A glutamate juts from a helix on this target, beside a leucine and a methionine that offer a greasy patch. The target is a multi-ubiquitin domain-containing protein from Deinococcus, possibly just one domain of it, and the binder is a nanobody. Structures and outcomes here are computed, with each edit's effect inferred from a predicted interface rather than measured.

Target sequence: MTSNKEQHKPKPQPQHSVNIFINQKKHEVTAATMTPRQLLELAGEQPEQTKLSLKDQGQLHAYDNLDENVPLRNGMHFIATYIGSTPVS

Starting nanobody: EVQLVESGGGLVQPGGSLRLSCAASDYISSFTMLGWYRQAPGKGREFVAAIFRDGILAYADSVKGRFTISRDNSKNTVYLQMNSLRAEDTAVYYCAAKSSGGGGYSYWGQGTQVTVSS

Modelled complex:
């Protein structure tokens, strides 16, 4: 079952498309929620070696549960930071 | 073990279209994410588009509205329809897949060249 997008007929777009930033790169996603695991995968990171944080007004809010549901809003800025197995020094 | 083979690249004029295909040697429904990345000479590999197992689509801002990712599970194939191509889209395009959850493995194809030139 294959469908083409109809380009000759303007129609409303789904309201679940949001624009977010991960490490300052803008992404459009077709979801109202995503998990930190999905956001890290989208950023090209290994979720088990990377921390996802939401940057809000100069503060970082880290996500410890990779599988929690994160409600998405336009303009959210996420930071993916490599933590590895032994971040030293 | 998992093989990803891209096809459909080539030389195209600005404003033209290409459709890339990525055939997988295993069920694509077993991956958490399938996607396309690209690498221009002298640059790092850049995200283009992804489709998650649950159907979520994601696009880089630079290709939004011009590129469409899709999949056909019965053919174990993922597609990238590229319309309104520009010179800056010139790159080697790689299909990528991430395996299930715990550690996340990345599998990569060999790449297919897309050249947009007048």

Numbering runs sequentially along each chain, without an antibody scheme. The nanobody's CDR1 and CDR3 loops meet that glutamate, the target's Glu41, while CDR2 covers its Met34 and Leu42 and pairs with its backbone at Glu28 and Thr30. Every edit is to the nanobody and is made on the running best, initially the starting design.

## L57P

Leu57 in CDR2 rests against the target's Thr30 and hydrogen-bonds to it through the backbone. Is L57P predicted to be the better binder? No, it is far worse, with no reliable pose. Proline lacks an amide hydrogen and constrains the chain, which probably spoils the pairing.

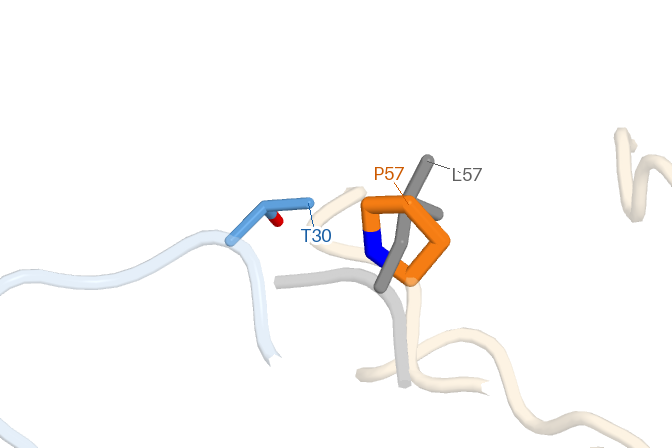
L57P is overlaid on the earlier pose near Thr30, with the old side chain gray, the new one orange and the target blue. Here and below, any dashes link polar atoms that lie close in one sampled model; a bond that most other predictions lack is treated as absent in the text.

## M33F, D54N and G101D

The binder's Met33 packs against the target's Glu41, Asp54 hydrogen-bonds to its Gln38, and Gly101 grazes its Arg37. Do these edits help or harm the modelled complex? They harm it greatly. Phe33 reaches Leu42 as well as Glu41, but Asn54 loses the hydrogen bond and Asp101 finds no steady partner. The lost bond may matter, though no edit is tested alone.

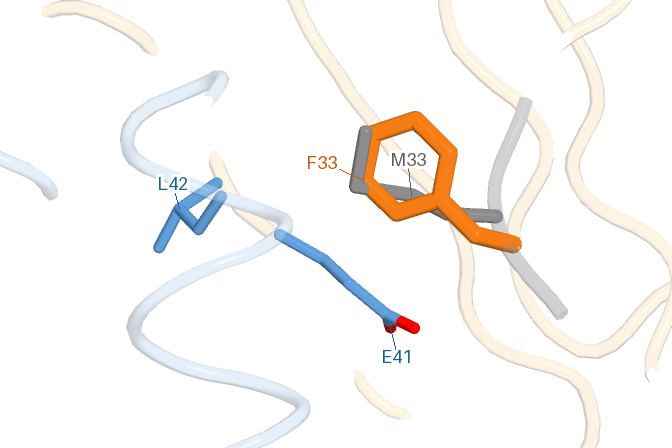
M33F is shown with the target's Glu41 and Leu42.

## F52L

Phe52 in CDR2 lies against the target's Met34, Gln38 and Leu42. Does F52L gain or lose predicted affinity? It loses a great deal, and its placement becomes uncertain. Leucine is also hydrophobic, so the patch probably needs the ring's size and flat shape.

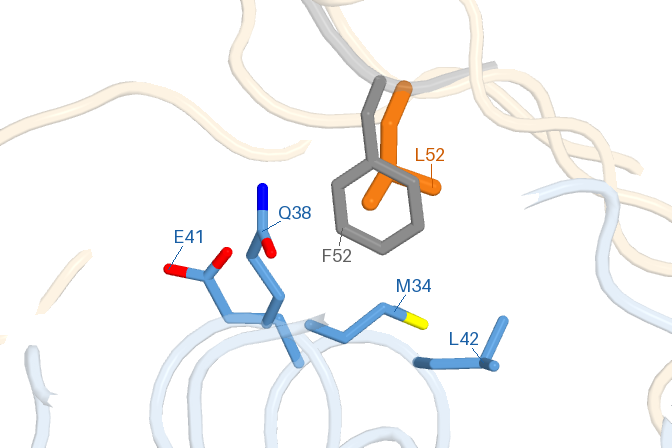
F52L is shown with the target's Met34, Gln38, Glu41 and Leu42.

## M33R, I56T and G101E

Here the binder's Ile56, which covers the target's Ala31 and Met34, changes along with Met33 (on Glu41) and Gly101 (near Arg37). Is the mutant expected to bind more tightly or more loosely? Much more loosely, without a convincing pose. Both new charges look complementary on paper, but any benefit may be outweighed by lost nonpolar packing.

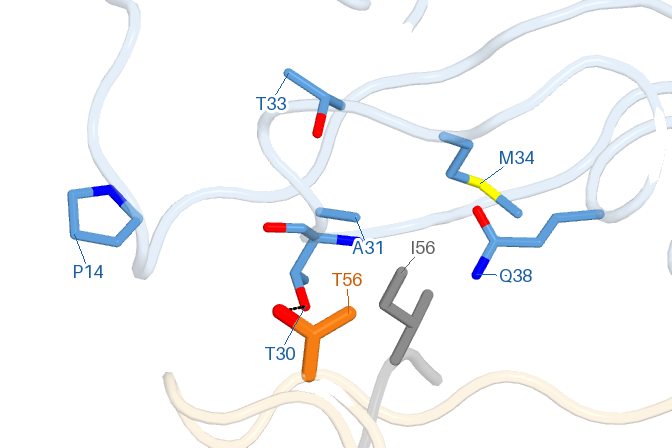
I56T is shown with target residues including Ala31 and Met34.

## M33K

Now CDR1's Met33, the packing partner of the target's Glu41, changes alone. Does lysine make a better predicted binder? No, a far worse one, with no trustworthy pose. The position probably suits an uncharged, nonpolar side chain: a nearby opposite charge need not repay the cost of stripping water from lysine.

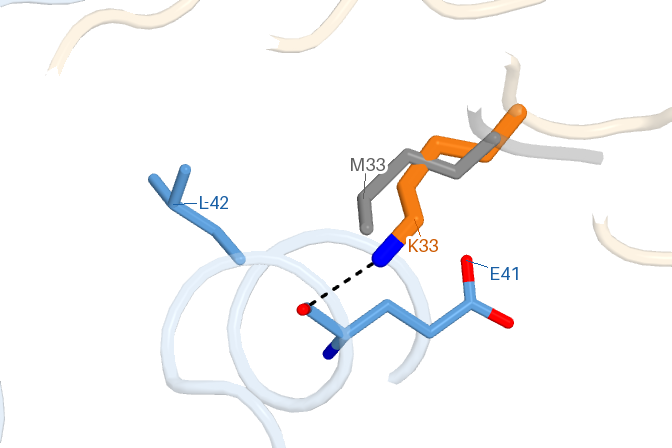
M33K is shown with the target's Glu41 and Leu42.

## F52Y, D54T and G102Q

The binder's Phe52 covers the hydrophobic patch, Asp54 bonds to the target's Gln38, and Gly102 brushes its Glu48. Is this trio helpful or harmful in the prediction? Very harmful, leaving the docking unresolved. Tyrosine's hydroxyl may crowd the patch, or threonine may miss Gln38, but the effects cannot be separated.

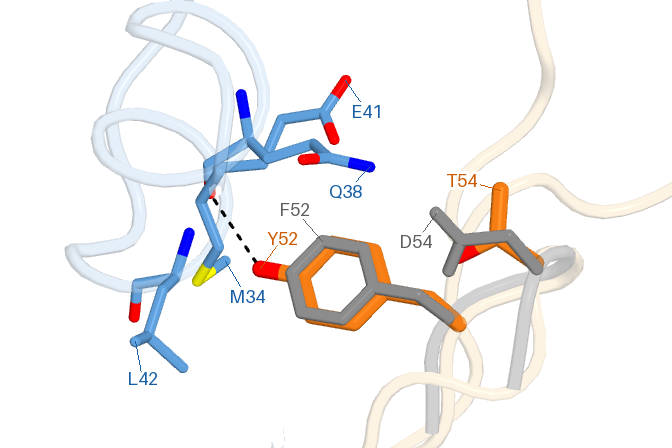
F52Y and D54T are shown with the target's Met34, Gln38, Glu41 and Leu42.

## M33Q, L57R and G102A

These edits replace the binder's contacts with the target's Glu41 (Met33), Thr30 (Leu57) and, faintly, Glu48 (Gly102). Does computed affinity rise or fall? It falls sharply, and no dependable pose emerges. Turning two nonpolar side chains polar is a plausible cause, though an unproven one.

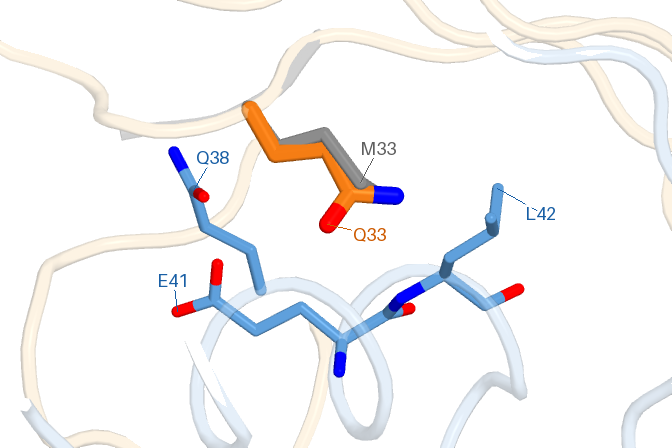
M33Q is overlaid on the earlier pose near the target's Gln38, Glu41 and Leu42.

## I56T

This mutant isolates CDR2's Ile56, which sits on the target's Ala31 and Met34. Is the predicted binding tighter or looser? Far looser. Thr56 still touches both residues, so the contacts alone don't explain the drop. A smaller side chain bearing a hydroxyl probably covers this greasy surface less well.

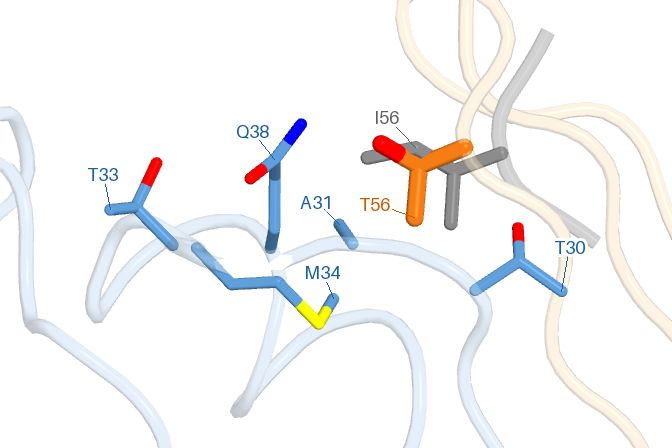
I56T is shown with the target's Thr30, Ala31, Thr33, Met34 and Gln38.

## A58Y

Little Ala58 in CDR2 tucks against the target's Leu42. Is A58Y modelled as the better binder? No, it is much worse and has no settled pose. The chains approach closely here, likely leaving no room for a ring.

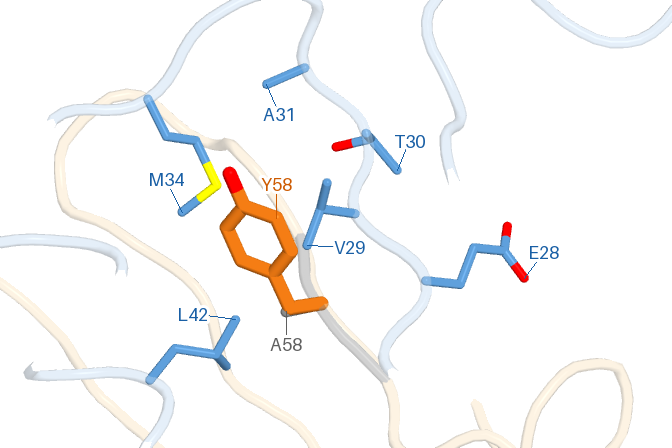
A58Y is overlaid on the earlier pose among target residues including Val29, Met34 and Leu42.

## F52H, Y59K and G103L

The binder's Phe52 covers the patch, Tyr59 pairs backbones with the target's Glu28, and Gly103 skims its Gln46 and Glu48. Do the edits benefit or damage the computed complex? They damage it badly, and the pose is unreliable. Histidine's smaller, polar ring is a suspect given F52L, but the other edits may contribute.

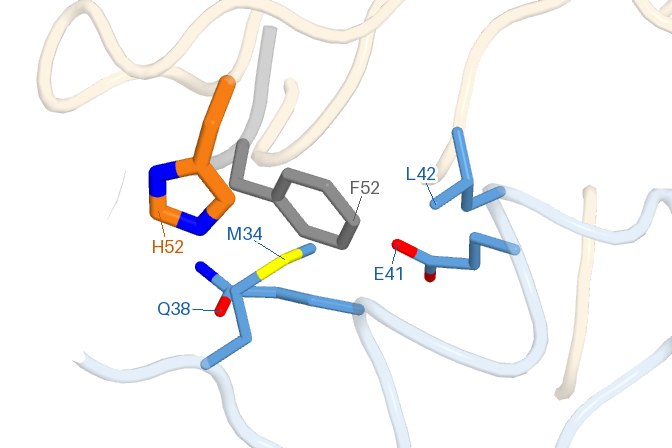
F52H is shown with the target's Met34, Gln38, Glu41 and Leu42.

## G55R

Gly55 in CDR2 hardly reaches the target's Thr30. Is G55R expected to gain or lose affinity? It loses heavily, with no credible placement. So faint a contact doesn't explain that. Glycine may permit a turn that positions the neighbouring residues.

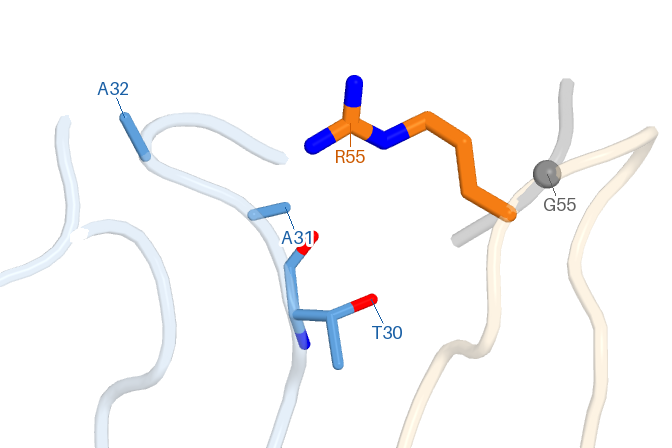
G55R is overlaid on the earlier pose near the target's Thr30, Ala31 and Ala32.

## G55N, A58G and Y59M

All three lie in CDR2: Gly55 near the target's Thr30, Ala58 on its Leu42, and Tyr59 paired with its Glu28. Does the modelled grip tighten or loosen? It loosens greatly, and the docking is uncertain. Altering the turn or removing alanine's methyl could each contribute, as could losing the ring.

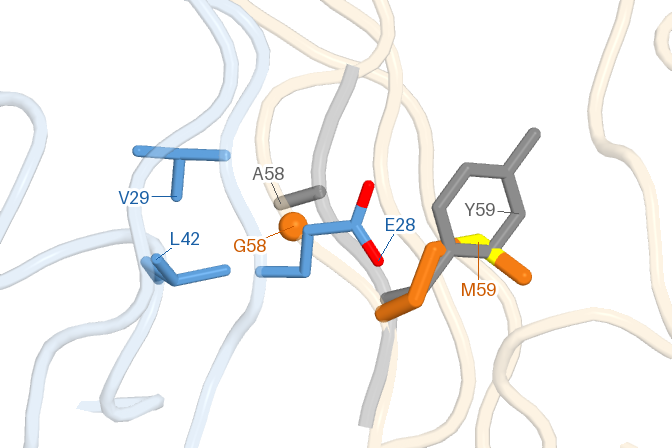
Y59M and A58G are overlaid on the earlier pose near the target's Glu28, Val29 and Leu42.

## L57F, Y59Q and G101A

The binder's Leu57 and Tyr59 pair with the target's backbone at Thr30 and Glu28, while Gly101 grazes its Arg37. Is this mutant a predicted improvement? No, it is far worse and lacks a firm pose. The new residues can still form backbone bonds, so side-chain fit or loop shape may be responsible.

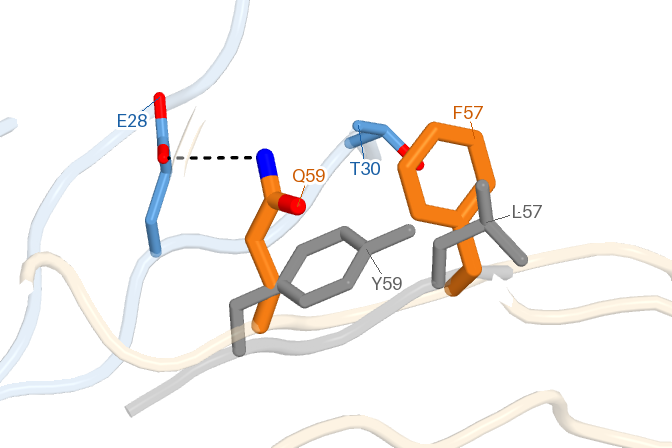
L57F and Y59Q are shown with the target's Glu28 and Thr30.

## L57Y, G101R and G103P

Leu57, on the target's Thr30, now changes with two CDR3 glycines that skim its Arg37 (Gly101) and its Gln46 and Glu48 (Gly103). Does the prediction show help or harm? Severe harm. Tyr57 keeps the Thr30 contacts, but Arg101 has no lasting partner, Pro103 only brushes Gln46, and the binder's Lys64 loses its hydrogen bond to the target's Asn19. Intact backbone pairing is apparently not enough.

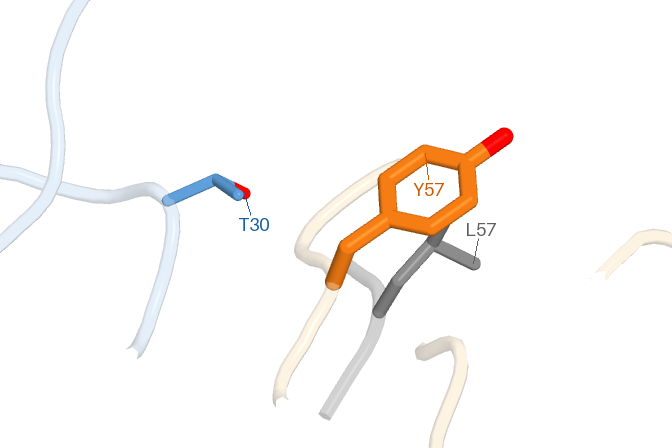
L57Y is shown with the target's Thr30.

## K98N

Lys98 in CDR3 packs against the target's Glu41, without a salt bridge. Does K98N gain or lose computed affinity? It gains, and replaces the starting design as the running best. Asn98 scarcely meets Glu41, so contacts don't account for the gain. Perhaps lysine's bulk or charge was awkward in this spot.

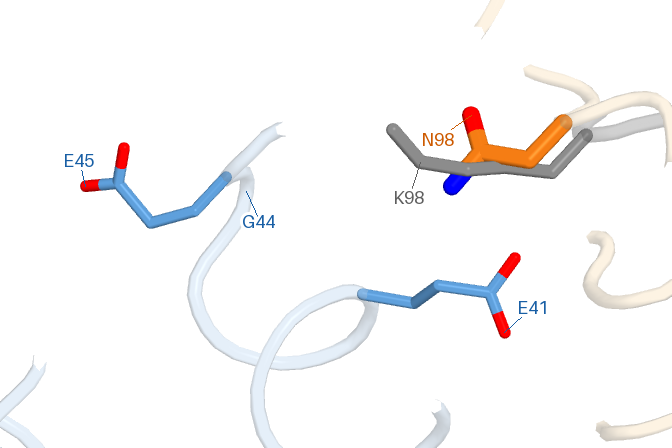
K98N is shown with the target's Glu41, Gly44 and Glu45.

## L57D

With Asn98 in place, the binder's Leu57 changes alone at its contact with the target's Thr30. Is L57D a tighter or looser predicted binder? Much looser, with no reliable pose. Aspartate keeps the amide hydrogen that proline lacked, suggesting that leucine's nonpolar packing or preference for an extended backbone matters too.

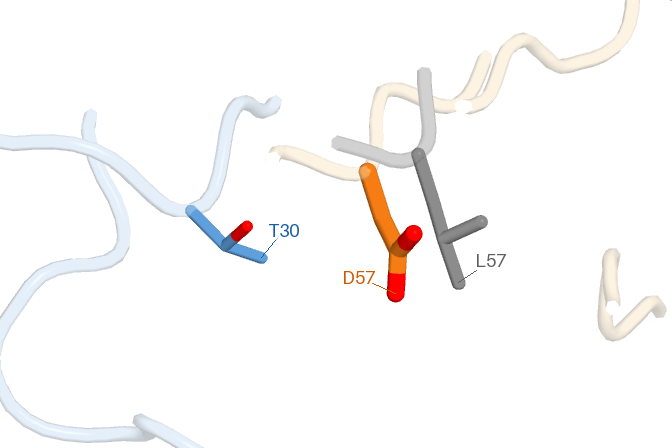
L57D is shown with the target's Thr30.

## T32R

Thr32 in CDR1 hydrogen-bonds to the target's Glu41. Is T32R expected to bind better? Yes, and it joins K98N in the running best. Arg32 forms a salt bridge with Glu41 and packs against both it and the target's Arg37. Those gains seem to outweigh having two positive charges close together.

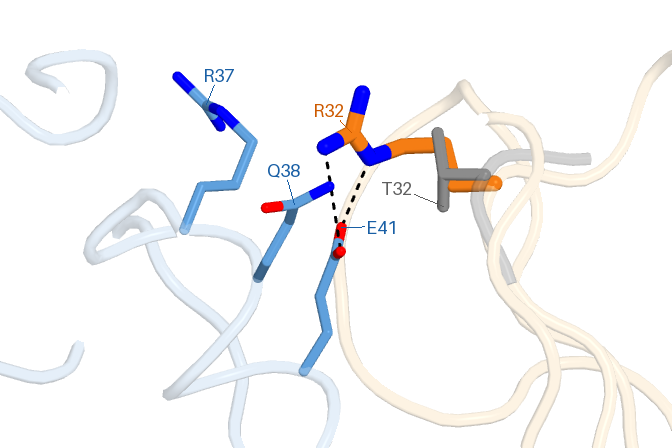
T32R is shown with the target's Arg37, Gln38 and Glu41.

## Y59F, N98I and G104R

The binder's Tyr59 pairs with the target's Glu28, Asn98 now hydrogen-bonds to its Glu41, and Gly104 brushes its Glu45 and Gln46. Are these edits helpful or harmful to the modelled complex? Helpful, and all three carry forward.

Phe59 keeps the backbone bond, Ile98 packs on Glu41, and Arg104 makes no steady contact. The binder's unedited Tyr105 now hydrogen-bonds to the target's Glu45 backbone and lies against Gln46 and Pro47. CDR3 may have settled differently, but no single edit can take the credit.

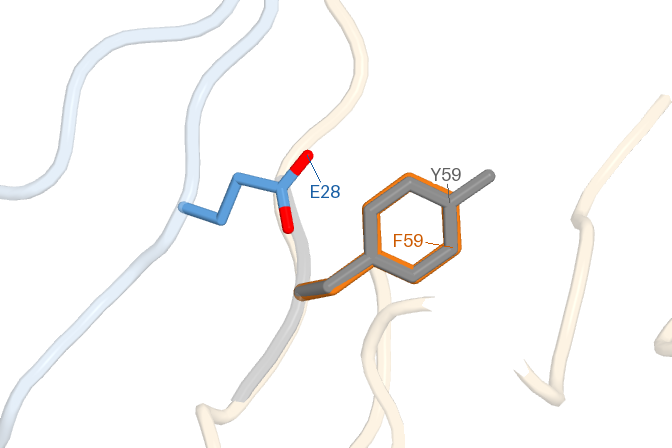
Y59F is shown with the target's Glu28.

## F52R, D54Q and Y105Q

The binder's Phe52 covers the patch, Asp54 bonds to the target's Gln38, and Tyr105 holds its loop from Glu45 to Pro47. Does predicted affinity go up or down? Far down, with no convincing pose. Replacing two packing rings with polar side chains is a likely cause, though the Asp54 edit may add to it.

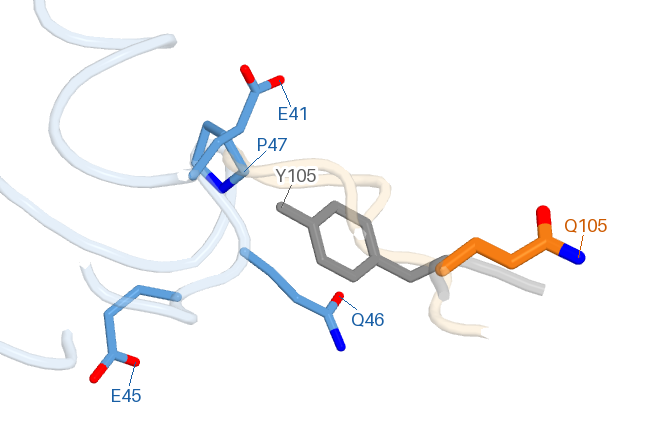
Y105Q is overlaid on the earlier pose near the target's Glu41, Glu45, Gln46 and Pro47.

## What the target wants

The best design carries T32R, Y59F, K98I and G104R. Its predicted interface is confident and far better than the starting one.

Final nanobody: EVQLVESGGGLVQPGGSLRLSCAASDYISSFRMLGWYRQAPGKGREFVAAIFRDGILAFADSVKGRFTISRDNSKNTVYLQMNSLRAEDTAVYYCAAISSGGGRYSYWGQGTQVTVSS

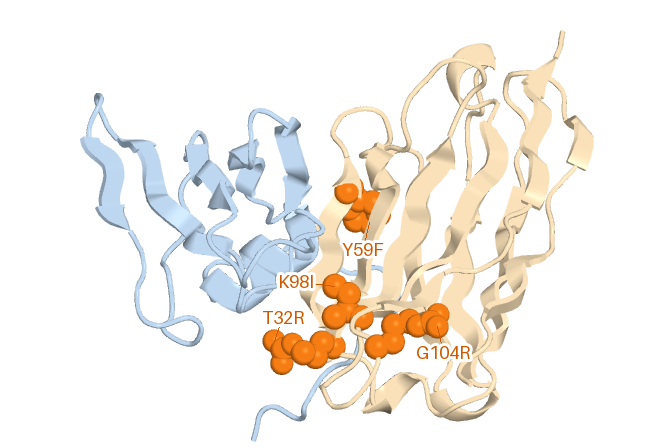
The final complex shows the target in pale blue and the binder in pale orange, with changed side chains as orange spheres.

The predictions favor a close-fitting, nonpolar CDR2: Phe52, Ile56 and a small Ala58 over the target's Ala31, Met34 and Leu42, with Gly55 preserved. They favor Leu57 and an aromatic residue at 59 along the backbone pairing with the target's Thr30 and Glu28, though 59 is never edited alone. The binder's Asp54 keeps its bond to Gln38, and its framework residues Phe47, Asp61 and Lys64 provide support that no mutant tests directly.

Around the target's Glu41, the predictions favor arginine at binder position 32, methionine at 33 and an uncharged residue at 98, with Tyr105 reaching the neighbouring loop. They disfavor shrinking the side chain at 52, adding bulk at 55 or 58, making 56 polar, and putting proline or aspartate at 57. A positive charge near Glu41 appears to pay only where it can form a well-placed salt bridge.